Student: How can a nanobody grip a site where leucine and isoleucine side chains lie among lysines, glutamates and glutamines? It has to cover greasy patches while leaving the polar groups with partners. The target is a NisI/SpaI family lantibiotic immunity lipoprotein from Bacillota, or possibly one domain of it.

Target sequence: MAFGTLKVLFDLKENADRNKSLNQTLPIVELNTANQDTIQIDKKIYTLTDETVEYSSLKQEIAQISKRIEEADGTIFSYGYIYSIKETSTEEKIAVNINNKYYVAVNTIE

Starting nanobody: EVQLVESGGGLVQAGGSLRLSCVASGIITDDDLMAWYRQPPGNERDWVATIFESWTHYADSVKGRFTVSRDNAKNTLYLQMNSLEPEDTATYYCWDRLHNIWGQGTLVTVSS

Modelled complex:
Amino acid sequence: MAFGTLKVLFDLKENADRNKSLNQTLPIVELNTANQDTIQIDKKIYTLTDETVEYSSLKQEIAQISKRIEEADGTIFSYGYIYSIKETSTEEKIAVNINNKYYVAVNTIE
Amino acid sequence: EVQLVESGGGLVQAGGSLRLSCVASGIITDDDLMAWYRQPPGNERDWVATIFESWTHYADSVKGRFTVSRDNAKNTLYLQMNSLEPEDTATYYCWDRLHNIWGQGTLVTVSS
Repeated sequence: MAFGTLKVLFDLKENADRNKSLNQTLPIVELNTANQDTIQIDKKIYTLTDETVEYSSLKQEIAQISKRIEEADGTIFSYGYIYSIKETSTEEKIAVNINNKYYVAVNTIE
Repeated sequence: EVQLVESGGGLVQAGGSLRLSCVASGIITDDDLMAWYRQPPGNERDWVATIFESWTHYADSVKGRFTVSRDNAKNTLYLQMNSLEPEDTATYYCWDRLHNIWGQGTLVTVSS
């Protein structure tokens, strides 16, 4: 078992402990992978990008992603929380935790 | 320095209404994710309602009866409780996720 696998196991345990506190509080939203990888939160639609941010750029958890998304090619994805980003309005961008990376998703309504 | 203070609790008859307030001082809570929790006597603390920006989300047991709202100008979170029932009896707490602070609680007693 490689070093990266052990870190993932620690991260999953830490997320489970935090989820015990936050799952009661946060709404669950769905990642729509049928076209352009989008997330709808309330009336806003965000499209995932390839841009990533560091955890230190995140402000707070605002939602959690359903983990029952069907894998398209057999690849397994681990989804976490959705975050607001420091110094940035959620009218513009949010961050989405996928496989321990934080991807920027942009509001597609101008 | 930094605190949340709940108020508005009290004794009310079943079917009645109360509005709880949670005033923050020492921090600005604009658009923070905030929540109301309640702890019935002898039981664990239960989630009641969440607000983030204009987004609201409620526990099934209070949906349609309780409304969470916020006045950023007053740095205050509200919980409007209607159609109260004896099982709503609890100490109600507000929570600010970003600062991870809780208020001291305000007791609501609903008599039959």

Tutor: It takes both packing and hydrogen bonding. At the start, the binder's Y37, W47, T50 and W95 gather around T25 on a target helix, while its CDR loops reach target Q60, E61, I62 and T90. All structures here are computed, and each outcome comes from comparing predicted interfaces, with nothing measured. Numbering runs sequentially along each chain and follows no antibody scheme.

Student: What does T29D do in the binder's CDR1?

Tutor: It is predicted to be harmless but no help, so the starting design stays. T29 has no steady target contact to lose, which may explain this, though the variant cannot be placed reliably.

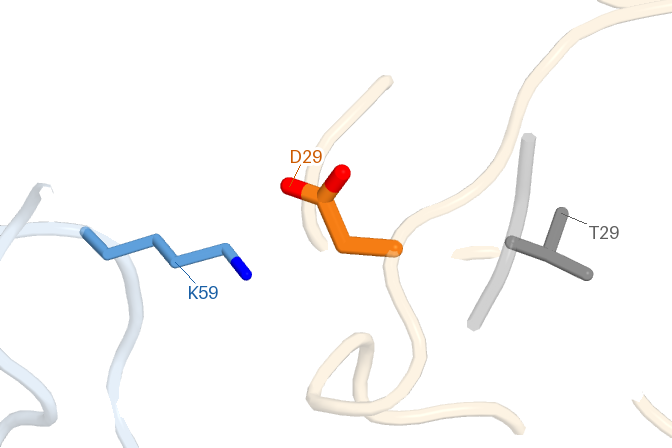
T29D is overlaid on the earlier pose near target K59, with the old side chain gray, the new one orange and the target blue. The close-ups each come from a single predicted structure, whose polar contacts are dashed; the text follows the consensus of the predictions, so the two can differ.

Student: And L33V in CDR1 with F52M in CDR2?

Tutor: The pair scores below the start and is dropped. The backbone of binder L33 hydrogen-bonds to target Q60, and F52 rests against target I62 and T90. The variant's pose is uncertain; either shortening the leucine or removing the ring could be responsible.

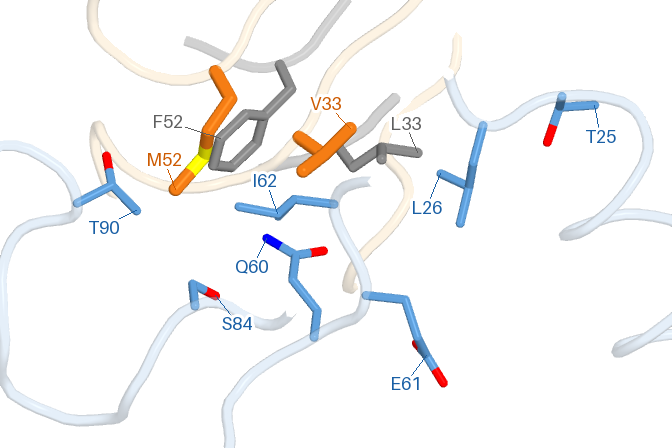
F52M and L33V are shown with target residues including Q60, I62 and T90.

Student: What about T50H in CDR2?

Tutor: The modelled interaction gets weaker, so threonine stays. Binder T50 lies against target T25 and hydrogen-bonds to its backbone. Histidine has no dependable placement, but its ring is plausibly too bulky for a spot that suits a small hydroxyl side chain.

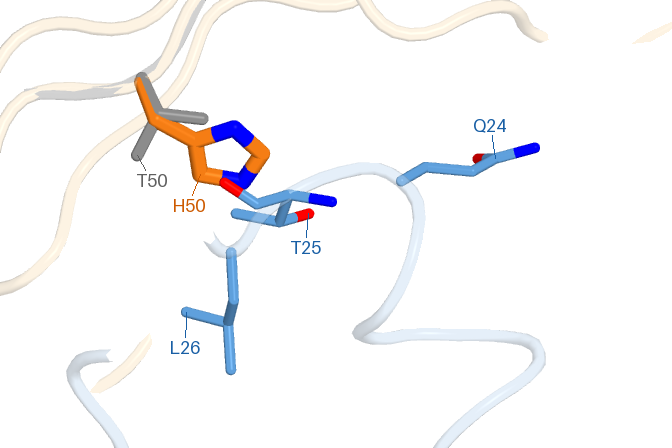
T50H is overlaid on the earlier pose beside target Q24, T25 and L26.

Student: How does L33D fare alone?

Tutor: It underperforms the start in silico. Whether the backbone bond to target Q60 survives is unclear, since no convincing pose emerges. A charge near target L26 and I62 may be costly to take out of water, and leucine is retained.

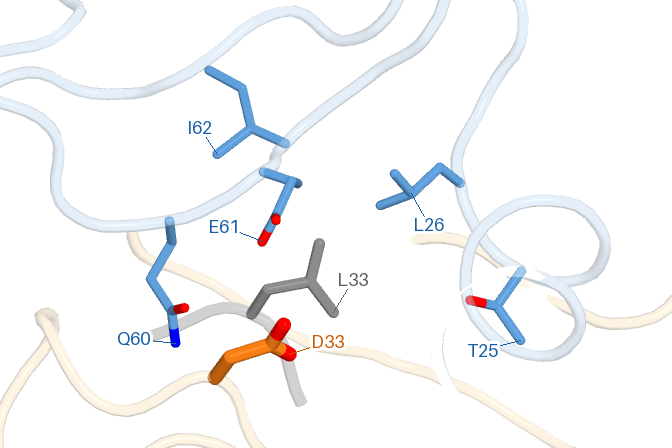
L33D appears among target T25, L26, Q60, E61 and I62.

Student: What happens with D31G in CDR1?

Tutor: This is expected to be a stronger binder, and it becomes the best design so far. Binder D31 only grazes target Q60, whereas G31 hydrogen-bonds to it through the backbone. Binder L98 also gains a backbone bond to Q60. Glycine allows unusual backbone angles, which may let the loop settle closer.

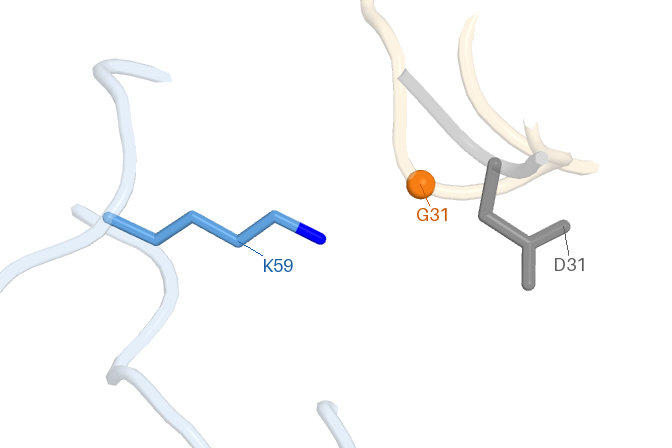
D31G is shown near target K59.

Student: And G31V at that same position?

Tutor: It is predicted to be harmful, so G31 carries forward. Glycine's bond to target Q60 cannot be confirmed for valine, whose pose is unresolved. Both aspartate and valine do worse here, suggesting that the loop benefits from having no side chain at this point.

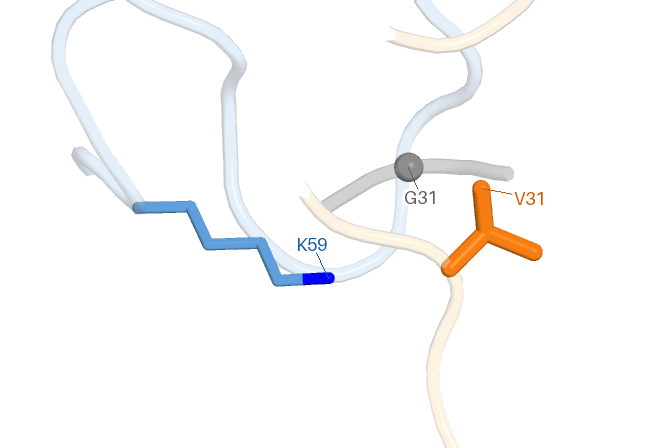
G31V is shown near target K59.

Student: What about D32G in CDR1, combined with E53D and W55Y in CDR2?

Tutor: That scores far below the best design so far and is discarded. Binder D32 merely brushes target Q60, but E53 hydrogen-bonds to target T90, and W55 covers target I41, D42 and I62. A shorter acid and a smaller ring might both fall short of their partners. With three substitutions and no trustworthy pose, the blame cannot be assigned.

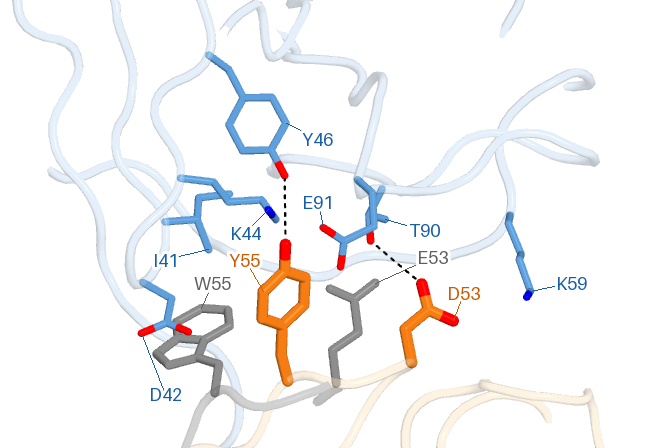
W55Y and E53D appear with target residues including I41, D42 and T90.

Student: And W55I together with R97V in CDR3?

Tutor: The modelled interaction gets much weaker, and neither is kept. Besides removing the broad ring of W55, this trial takes away binder R97, which lies along target L22 and forms a salt bridge with E61. The new contacts are uncertain, but valine cannot supply that charge and isoleucine offers less surface than tryptophan.

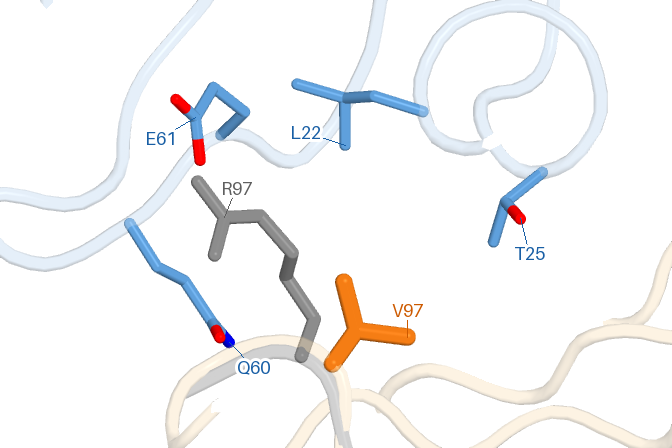
R97V is overlaid on the earlier pose with target L22, T25, Q60 and E61.

Student: What if T29D is paired with F52W?

Tutor: The pair outperforms the best design so far in silico, and both substitutions join G31. Binder F52 touches only target I62 at this stage, while W52 reaches I41, I62 and T90. Position 29 goes from no steady contact to skimming target K59. Binder L33 also gains packing against target I62, and W55 against target V29 and A63. The larger ring seems the likelier cause, since T29D alone makes no difference in the starting design.

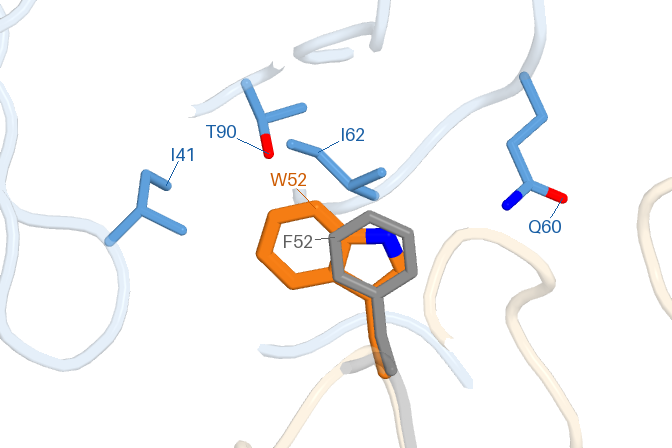
F52W is shown with target I41, Q60, I62 and T90.

Student: How about L33I?

Tutor: It is expected to be a far weaker binder, so leucine stays. L33 now both bonds to target Q60 and leans on I62; the isoleucine variant has no reliable pose. The two side chains are isomers, so shape probably matters: isoleucine branches next to the backbone, as does the valine tried earlier.

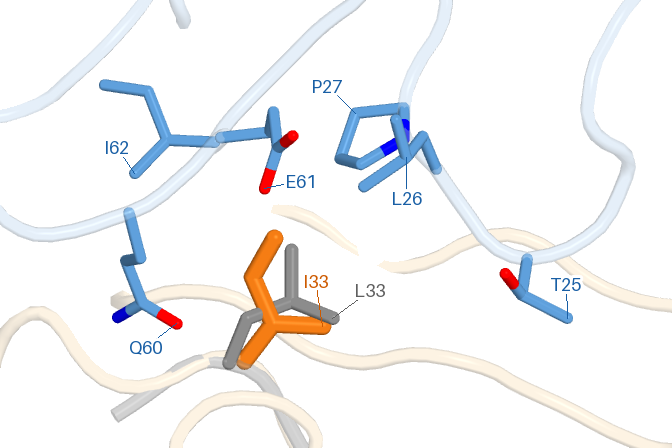
L33I appears with target residues including L26, Q60 and I62.

Student: What do D29L and R97K do together?

Tutor: They are predicted to be very harmful and are set aside. Binder D29 has only a glancing contact with target K59, while R97 engages target L22 and E61. Lysine keeps the charge but lacks arginine's flat, multiply hydrogen-bonding tip. That could matter, but the variant's placement is doubtful and D29L may contribute.

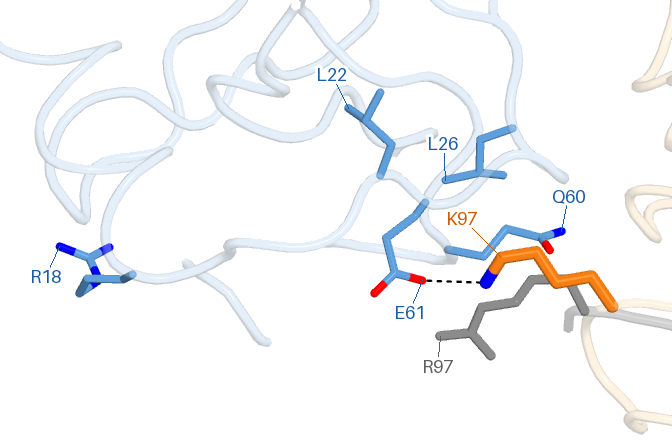
R97K is shown with target R18, L22, L26, Q60 and E61.

Student: And D32N and W52F, with N100D in CDR3?

Tutor: This combination scores below the best design so far and is not adopted. Binder D100 forms a salt bridge with target R18, where N100 has no steady partner, and position 32 still only grazes target Q60. However, F52 loses target I41, and binder W55 loses target P27, V29 and A63 while gaining I62. The lost packing may outweigh the new charge pair.

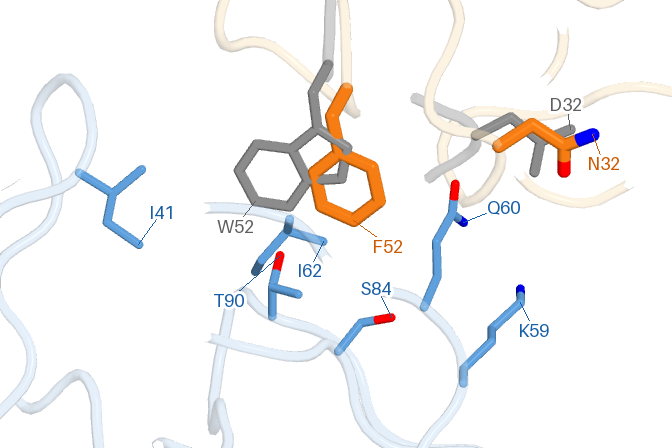
W52F and D32N appear with target residues including I41, Q60, I62 and T90.

Student: How does W52E fare on its own?

Tutor: It underperforms the best design so far by a wide margin in silico, so tryptophan stays. Binder W52 covers target I41, I62 and T90, while the glutamate variant cannot be placed with any certainty. Trading a broad ring for a charge beside two isoleucines probably sacrifices packing and leaves the acid poorly solvated.

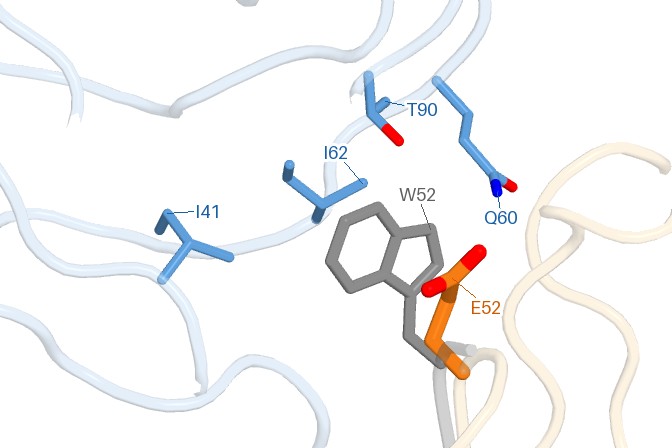
W52E is overlaid on the earlier pose with target I41, Q60, I62 and T90.

Student: What about W52F and N100D with R97S?

Tutor: The modelled interaction gets stronger, making this the best design so far. Binder S97 trades arginine's contacts with target L22 and E61 for a hydrogen bond to Q60 and a backbone bond to R18. D100 now rests against target R18, and F52 against Q60, I62 and T90, though no longer I41. Binder L33 gains packing with target L26 and Q60, and Y37 a hydrogen bond to target Q24. Meanwhile G31 loses its bond to target Q60, and W55 its contacts with target P27 and V29.

The earlier trial with W52F and N100D scores lower, which points toward R97S, perhaps because a small polar residue allows a closer fit. That trial also contains D32N, however, so serine's effect is not isolated.

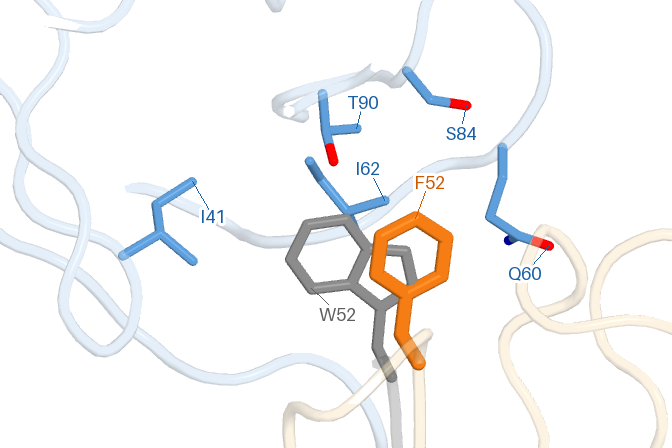
W52F is shown with target I41, Q60, I62, S84 and T90.

Student: What does S97Q do?

Tutor: It is expected to be a much weaker binder, so serine carries forward. Binder Q97 keeps serine's bonds to target R18 and Q60, and adds packing against L22 and hydrogen bonds to E61. Binder D29 and D32 also gain salt bridges with target K59, and binder Y37 meets target S21. Yet binder L33 loses its packing against target L26 and Q60, along with its backbone bond to Q60. The longer side chain may displace that leucine, at a cost that the added contacts do not repay.

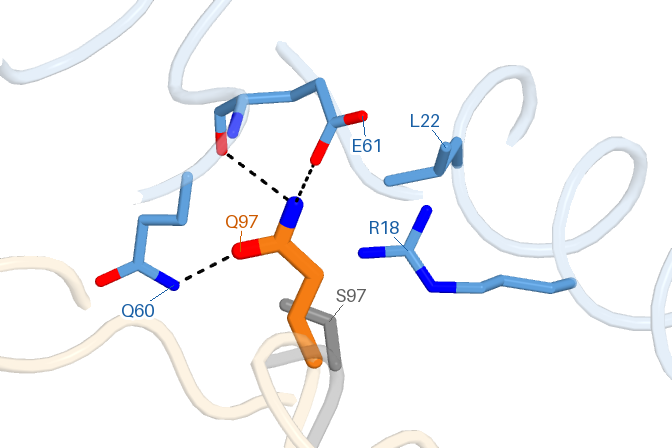
S97Q appears with target R18, L22, Q60 and E61.

Student: And D32E?

Tutor: It scores about level with the best design so far, and aspartate stays. Either acid only brushes target Q60, which may be why the extra length matters little. Elsewhere, binder D29 gains a salt bridge with target K59, while binder W95 loses contact with target R18.

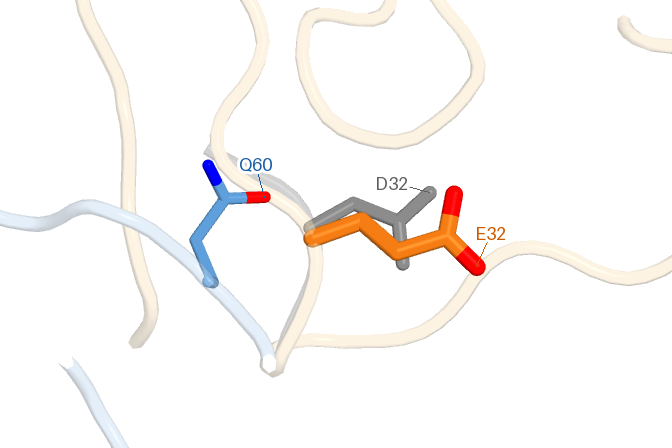
D32E is shown beside target Q60.

Student: Which design comes out best overall?

Tutor: The one carrying T29D, D31G, R97S and N100D, with position 52 back at phenylalanine. It is expected to be a far stronger binder than the start, and its interface is predicted with confidence.

Final nanobody: EVQLVESGGGLVQAGGSLRLSCVASGIIDDGDLMAWYRQPPGNERDWVATIFESWTHYADSVKGRFTVSRDNAKNTLYLQMNSLEPEDTATYYCWDSLHDIWGQGTLVTVSS

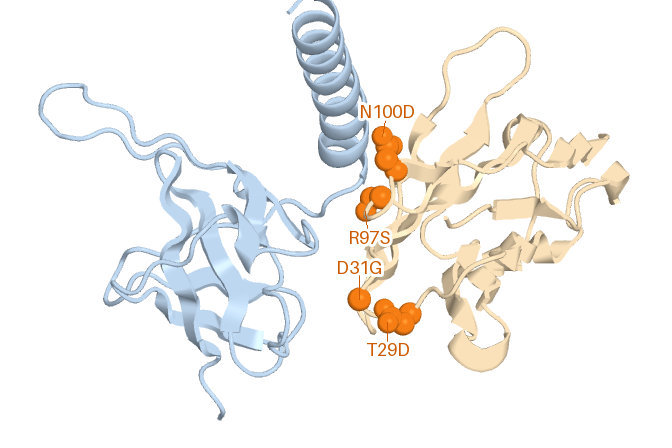
The whole final complex is shown with the target pale blue, the binder pale orange and the side chains that differ from the start as orange spheres.

Student: So what does this target want from a binder?

Tutor: The predictions favor aromatic and hydroxyl side chains around target T25, supplied by binder Y37, W47, T50 and W95, with H57 alongside. Of these, only T50 is varied, and threonine does better than histidine. Over target L26, I41 and I62, they favor leucine at binder position 33, phenylalanine or tryptophan at 52, and tryptophan at 55, with binder E53 reaching target T90. The evidence for 53 and 55 comes only from combined substitutions.

Near target Q60, the models prefer glycine at binder position 31 and, in the final setting, serine at 97, while binder L98 lies against target K59 and Q60. Acids at binder positions 29 and 100 sit near target K59 and R18, though neither is shown to help alone.

The predictions argue against isoleucine or aspartate at 33, valine at 31, an acid at 52 and glutamine at 97. Valine and lysine at 97 also score poorly, though only in combinations. Extra polar contacts appear to be a poor trade when they cost binder L33 its place against the target.